Target, an NIL domain-containing protein from Sphingomonas (possibly a single domain of it): MTVRFHVAGVASPDLPLRVLNLLAVRSIAVDEARVERDGDTYRIGVAVSGLEEGVAELLLAKMGALVLVESASLG

Starting binder, a nanobody of 117 residues: QLQLVESGGGLVQAGGSMRLSCAASGFTFILPTGWHRQAPGKQRELVAKIVEGYIYLDDSVKGRFTISRDNTKNTVYLQMNSLKVEDTAVYYCAAGEHTRRLYQEYWGQGTQVTVSS

Predicted structure:
């Protein structure tokens, strides 16, 4: 089952790296990552297979704690 | 209903100081976390944010602005010193709401800060 994270935040080069790092430090393989700029906002999509619901919710919480993040959702 | 109430704005001369405050009201699990601003004709920008063990300040305000939080009052403060005309903007308090599947910043109605030369 594929879990999709949708993150929006300040359009800084740092933001996509911090989002992906949350997955990388846990050795979670990413199926797809997209970064789109909308003015002063980056919109980031990350798809991951085989992720347990509890782990996905933990990662969402960590994404929301990132200083540059304005929204994050599991889709 | 969640409400974020900004206060402390107004008119100040360049070089002056001003303190903004923001409190969350209503039944909420939401804590105020920071400040954005938007000047006329410009894109909004993150000014300051206080999250889990660290503080963000935009480069344009470092050394002049300080963000702090009073957890007993569920209030965040922005102390603005050495104000410049370029700091003129509407300042919006922000707070994060977190559910199991969603994180979302909410913004207050804003308070005008006008710095005159």
């Amino acid at each position: 089952m594929t879990v999709r994270f949708h993150v929006a935040g300040v359009a800084s080069p740092d933001l996509p790296l911090r989002v992906l790092n949350l997955l990388a430090v846990r050795s979670i393989a990413v199926d797809e990552a997209r970064v789109e700029r909308d003015g002063d906002t980056y919109r980031i999509g990350v798809a991951v297979s085989g992720l347990e619901e509890g782990v996905a919710e933990l990662l969402l919480a960590k994404m929301g704690a990132l200083v540059l993040v304005e929204s994050a959702s599991l889709g | 209903q969640l409400q974020l109430v900004e206060s402390g704005g107004g008119l100040v001369q360049a070089g002056g100081s001003m303190r903004l405050s923001c409190a969350a009201s209503g039944f909420t699990f939401i804590l105020p976390t920071g400040w954005h601003r938007q000047a006329p004709g410009k894109q909004r920008e993150l000014v300051a944010k206080i999250v889990e063990g660290y503080i963000y300040l935009d480069d344009s305000v470092k050394g002049r602005f300080t963000i702090s939080r009073d957890n007993t009052k569920n209030t965040v403060y922005l102390q603005m010193n050495s104000l410049k005309v370029e700091d003129t903007a509407v300042y919006y308090c922000a707070a994060g709401e977190h559910t199991r599947r969603l994180y979302q910043e909410y913004w207050g109605q804003g308070t005008q800060v006008t710095v005159s030369s």

The site on the target comprises a helix bearing Glu57, Leu60, Ala61, Gly64 and Ala65, a loop around Val67, and a strand from Glu70 to Leu74. The binder's CDR3 pairs with the strand through backbone hydrogen bonds and reaches the helix with its side chains. CDR2 meets the loop, and a few framework residues add further contacts. Numbering is sequential along each chain and follows no antibody scheme.

Every structure and binding outcome here is computed, and none is measured. Each trial makes one mutation in the best design so far and is judged against that design.

## Trial 1: K49F

With K49F in place, the binder is predicted to bind far worse. Lys49, in CDR2, hydrogen-bonds to the backbone of target Val67 and Val69 and rests against Val67. With Phe49, the binder cannot be placed reliably on the target. A phenyl ring has no donor to replace the lysine's amino group, which probably contributes to the loss. Lys49 stays.

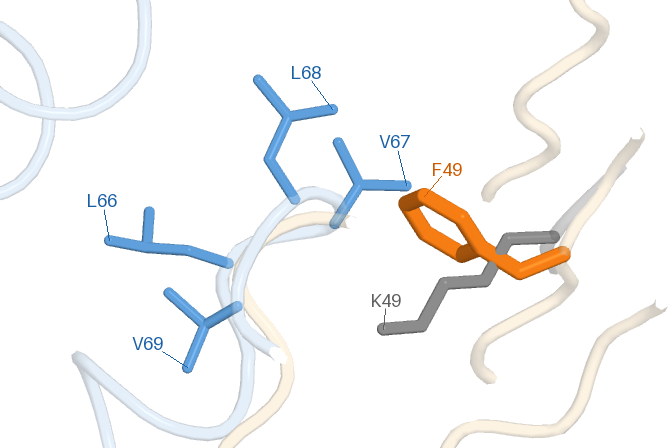
K49F laid onto the earlier design's pose, with the old side chain gray, the new one orange, and target Leu66, Val67, Leu68 and Val69 blue. Only one of the repeated predictions is pictured each time, with dashes for its possible hydrogen bonds; the text follows the consensus of the predictions, so the two can differ.

## Trial 2: H98L

The predicted outcome of H98L is an improvement in binding. In CDR3, His98 touches only Ala61 of the target helix, whereas Leu98 lies against both Leu60 and Ala61. These two residues are nonpolar, so an aliphatic side chain likely suits them better than a polar imidazole. H98L is carried forward.

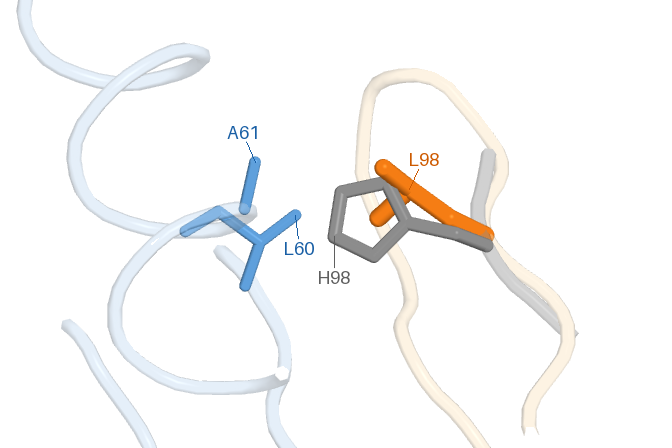
H98L beside target Leu60 and Ala61.

## Trial 3: Y54H

The Y54H variant is expected to bind more tightly. Tyr54 of CDR2 only grazes target Val67, and His54 has no lasting contact with the target. Elsewhere, binder Arg44 gains a hydrogen bond to target Thr41. The benefit may be indirect, since the contacts at position 54 do not explain it. Y54H joins H98L.

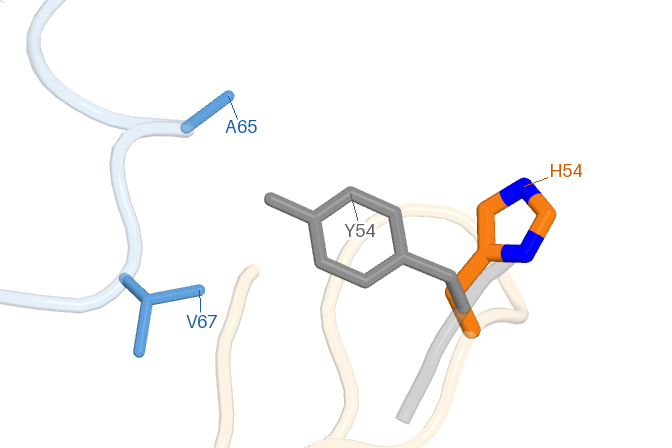
Y54H with target Ala65 and Val67.

## Trial 4: Y103V

With Y103V, modelled binding is much weaker. Tyr103 of CDR3 lies across target Gly64, Val69, Glu70 and Ser71, while its backbone hydrogen-bonds to that of Ala72. The valine variant yields no dependable binding geometry. A short, branched side chain presumably cannot span helix, loop and strand as the tyrosine does. Tyr103 is kept.

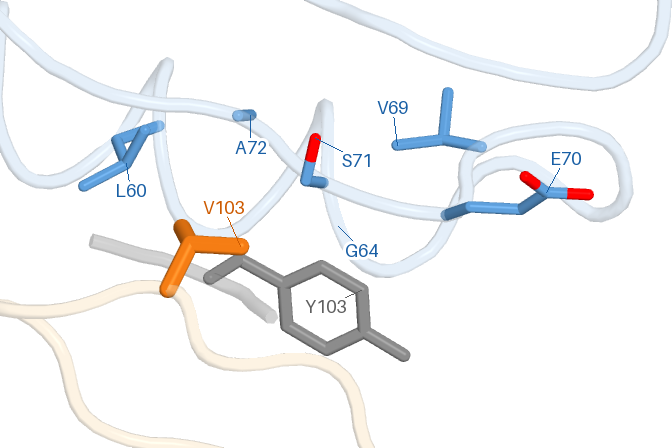
Y103V laid onto the earlier pose, with target Leu60, Gly64 and Val69 through Ala72.

## Trial 5: R100Q

The computed outcome of R100Q is a large loss of binding. Arg100 of CDR3 leans on target Glu57 and forms a salt bridge with it. Gln100 merely brushes target Glu57, Leu60 and Leu74, and binder Arg44 loses its bonds to target Thr41 and Glu70. Glutamine is both shorter and neutral, so reach, charge or both may matter. Arg100 stays.

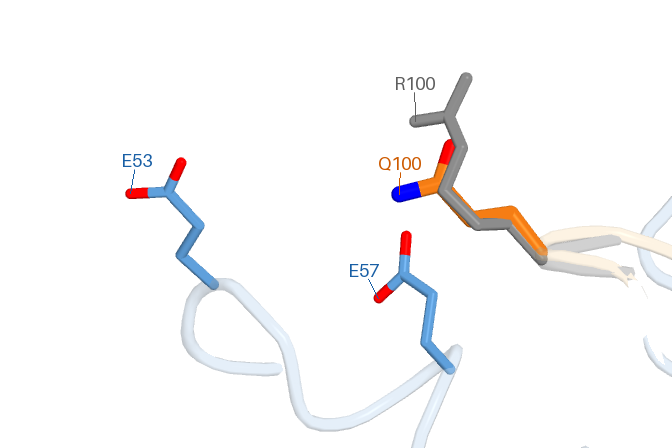
R100Q with target Glu53 and Glu57.

## Trial 6: Y56F

Y56F is predicted to make the binder hold far more loosely. Tyr56 of CDR2 sits against target Val67. Phe56 keeps that contact and adds Leu68, and binder Leu46 picks up target Val10, but binder Arg44 loses its hydrogen bond to target Thr41. The hydroxyl seems to matter, although no partner for it is evident. Added contacts need not mean a better design, and Tyr56 remains.

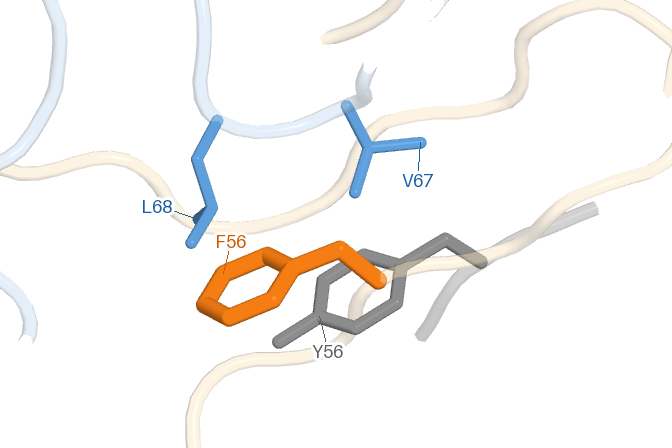
Y56F beside target Val67 and Leu68.

## Trial 7: K49W

With K49W in place, the binder is expected to bind worse. Trp49 only skims target Val67 and lacks the lysine's hydrogen bonds to the Val67 and Val69 backbone. Binder Arg44 gains a bond to the backbone of target Asp40, evidently too little to compensate. Together with K49F, this suggests that the loop prefers a slender, charged donor to an aromatic ring. Lys49 is retained.

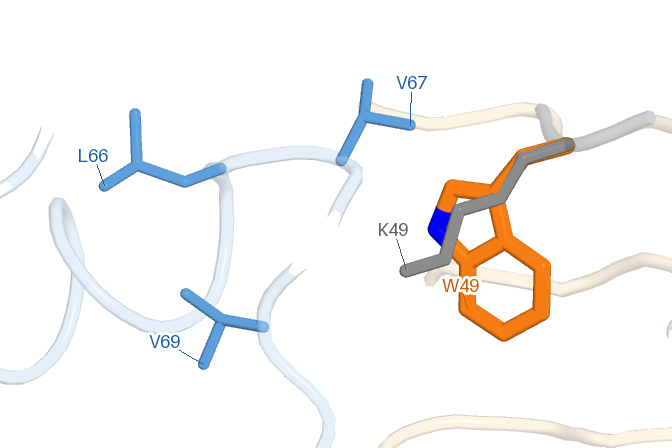
K49W with target Leu66, Val67 and Val69.

## Trial 8: Y56V

The modelled result of Y56V is a steep drop in binding. Val56 still contacts target Val67, as the tyrosine does, but hydrogen bonds disappear between binder Lys49 and the target Val69 backbone, and between binder Arg44 and target Thr41. The smaller side chain may let CDR2 settle differently against the loop. The mutation is dropped.

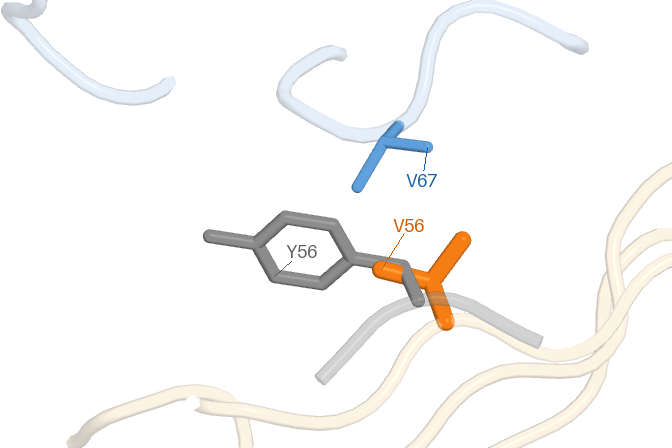
Y56V beside target Val67.

## Trial 9: L98E

The L98E variant is predicted to bind far more loosely. Leu98 rests on target Ala61, whereas with Glu98 no convincing complex emerges. A carboxylate is costly to strip of water, and this nonpolar part of the helix probably offers it nothing in return. That reading also fits leucine's advantage over histidine. Leu98 stays.

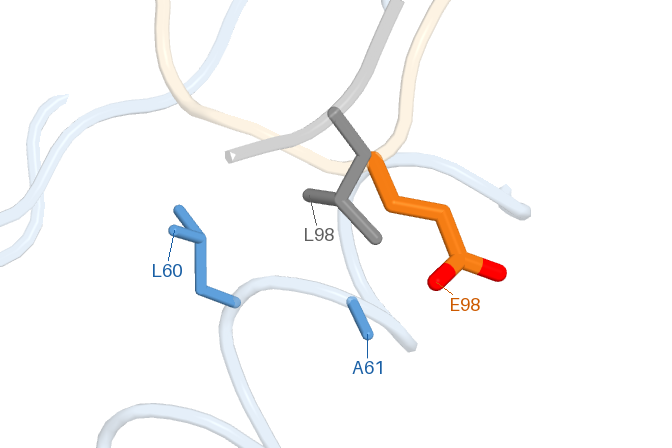
L98E laid onto the earlier pose, with target Leu60 and Ala61.

## Trial 10: E105L

With E105L, computed binding is worse. Glu105 of CDR3 lies against target Glu70 and shares a backbone hydrogen bond with it, bringing two negative charges close. Leu105 keeps the packing and the bond while removing the apparent repulsion, but binder Arg44 loses its bond to target Thr41. The local contacts do not explain the loss, a reminder that removing a like charge need not help. Glu105 is kept.

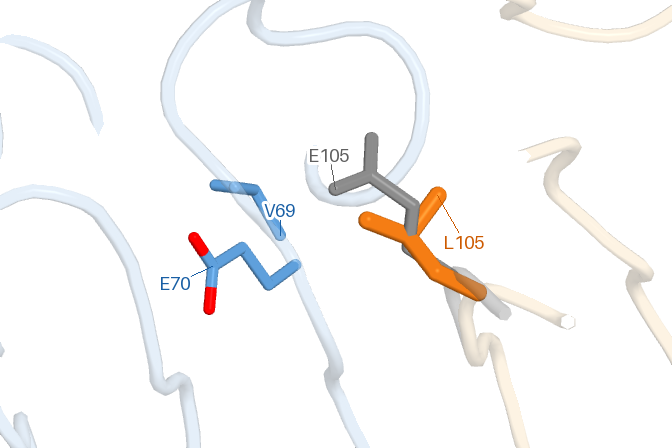
E105L with target Val69 and Glu70.

## Trial 11: Y103F

The predicted outcome of Y103F is a large loss of binding. Phe103 preserves the tyrosine's contacts with target Gly64, Val69, Glu70 and Ser71, along with the backbone bond to Ala72. In the framework, however, Gln43 parts from target Asp40 and Arg44 loses its bond to target Thr41. Only the hydroxyl is removed, so it appears important, perhaps for how the whole binder sits. Tyr103 remains.

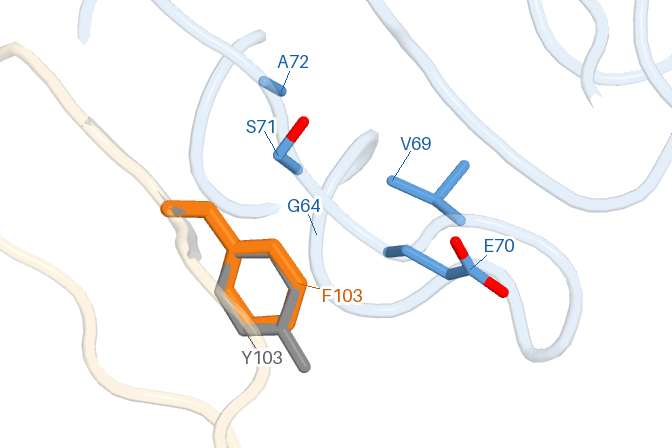
Y103F with target Gly64 and Val69 through Ala72.

## Trial 12: L102I

The L102I variant is expected to bind about as well as the best design so far. Leucine and isoleucine at this CDR3 position both make only glancing contact with target Leu60, Ala72 and Ser73. With so little engagement, moving a branch point probably changes little. Leu102 stays.

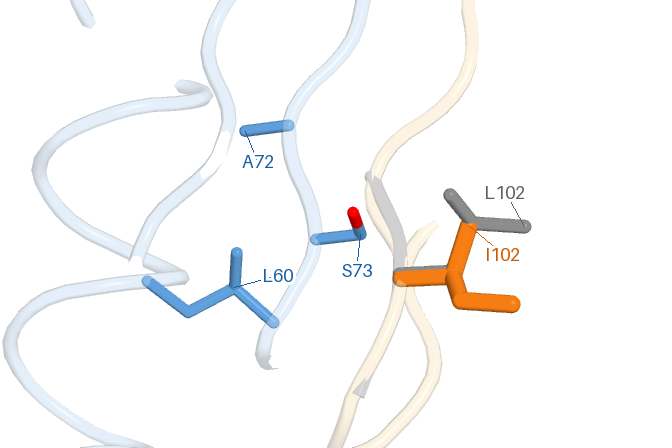
L102I with target Leu60, Ala72 and Ser73.

## Trial 13: Y103L

With Y103L in place, the binder is predicted to bind far worse. Tyr103 bridges target Gly64 and the stretch from Val69 to Ala72, while the leucine variant has no trustworthy placement. Valine, phenylalanine and leucine all fall well short, suggesting that hydrophobicity alone is insufficient and that this surface favors the complete phenol group. Tyr103 is retained.

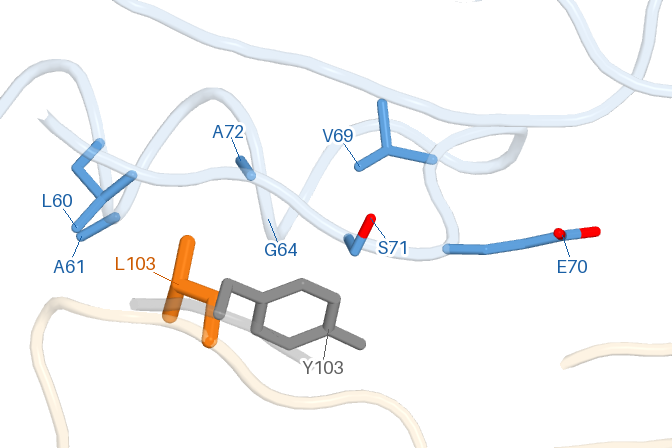
Y103L laid onto the earlier pose, with target Leu60, Ala61, Gly64 and Val69 through Ala72.

## Trial 14: P32S

The computed effect of P32S is better binding. Pro32, in CDR1, just reaches target Gly64 and Ala65. Ser32 makes no persistent contact itself, but its neighbor Leu31 now settles onto both of those residues. Proline restricts the backbone, so replacing it may free the loop to bring the leucine against the helix. P32S is carried forward.

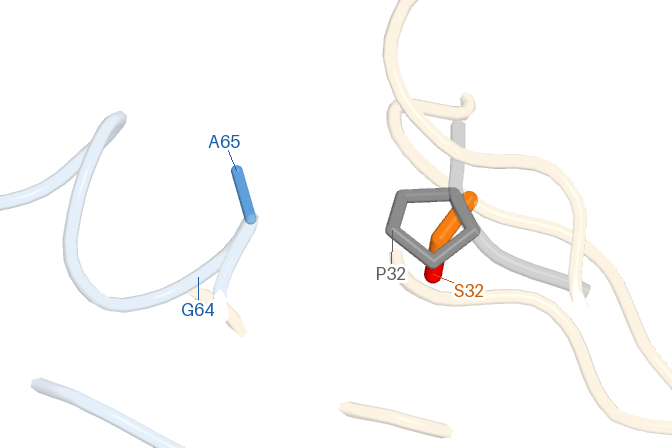
P32S with target Gly64 and Ala65.

## Trial 15: Y56R

Y56R is predicted to loosen binding. Arg56 contacts target Val67 just as Tyr56 does, so the contacts leave the difference unexplained. A flexible, charged chain may cover valine less well than a ring, though the phenylalanine result shows that a ring alone is not enough. Tyr56 stays.

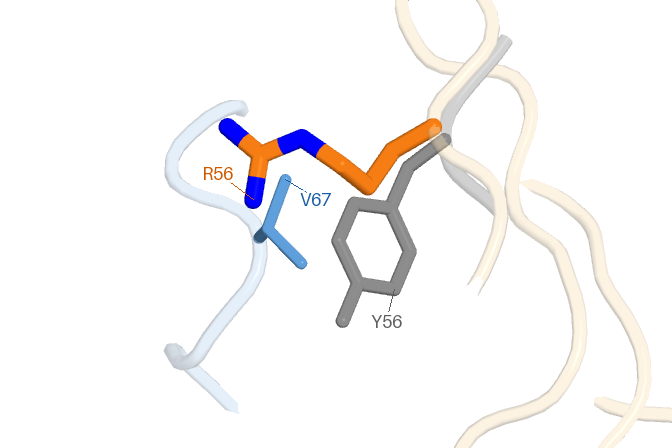
Y56R beside target Val67.

## Trial 16: I30V

With I30V, modelled binding is about the same. Neither isoleucine nor valine at this CDR1 position keeps in touch with the target, so a side chain one carbon smaller likely makes little difference to the interface. Ile30 is kept.

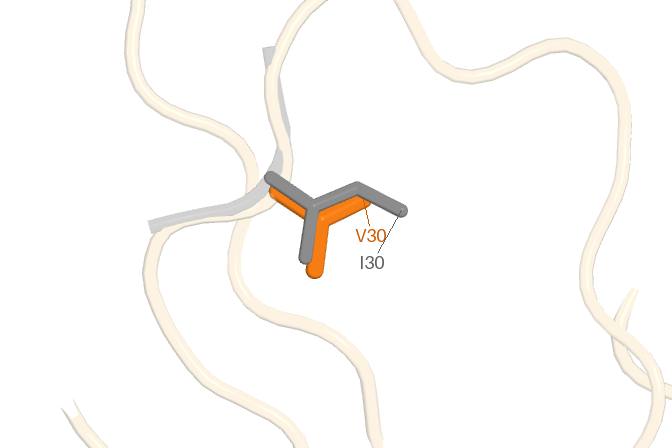
I30V, with no target residue near enough to be drawn.

## The resulting design

The best design overall carries P32S/Y54H/H98L. It is predicted to bind far better than the starting binder, and its interface is modelled with confidence.

Its sequence: QLQLVESGGGLVQAGGSMRLSCAASGFTFILSTGWHRQAPGKQRELVAKIVEGHIYLDDSVKGRFTISRDNTKNTVYLQMNSLKVEDTAVYYCAAGELTRRLYQEYWGQGTQVTVSS

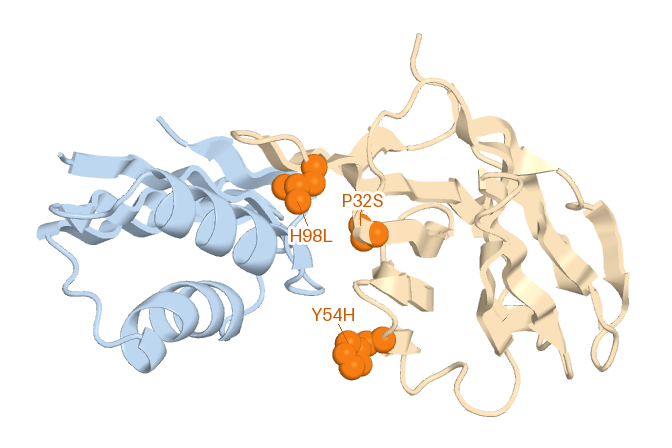
The whole final complex, with the target pale blue, the binder pale orange and the side chains changed by P32S/Y54H/H98L as orange spheres.

## What this target wants from a binder

Along the target strand, the predictions favor backbone pairing of binder Arg101, Tyr103 and Glu105 with target Leu74, Ala72 and Glu70, respectively. Position 103 calls for tyrosine, hydroxyl included. At 105, glutamate does better than leucine despite the nearby negative charge. Framework Gln43 and Arg44 add polar contacts to target Asp40 and Glu70, though neither is varied here.

On the helix, the predictions favor nonpolar packing, with binder Leu98 on target Ala61 and binder Leu31 on target Gly64 and Ala65. Beside target Glu57, the long, positive Arg100 is preferred to glutamine, although the final model shows packing there without a salt bridge. At the target's Val67 loop, the preferred binder residues are Lys49, as a donor to the backbone, and Tyr56, as a packing partner.

At the margins, binder Ser32 and His54 are favored without steady contacts of their own, while conservative swaps at 30 and 102 change little. The predictions argue against aromatic residues at 49, a negative charge at 98, a shorter neutral side chain at 100, and replacing Tyr56 or Tyr103, even with phenylalanine.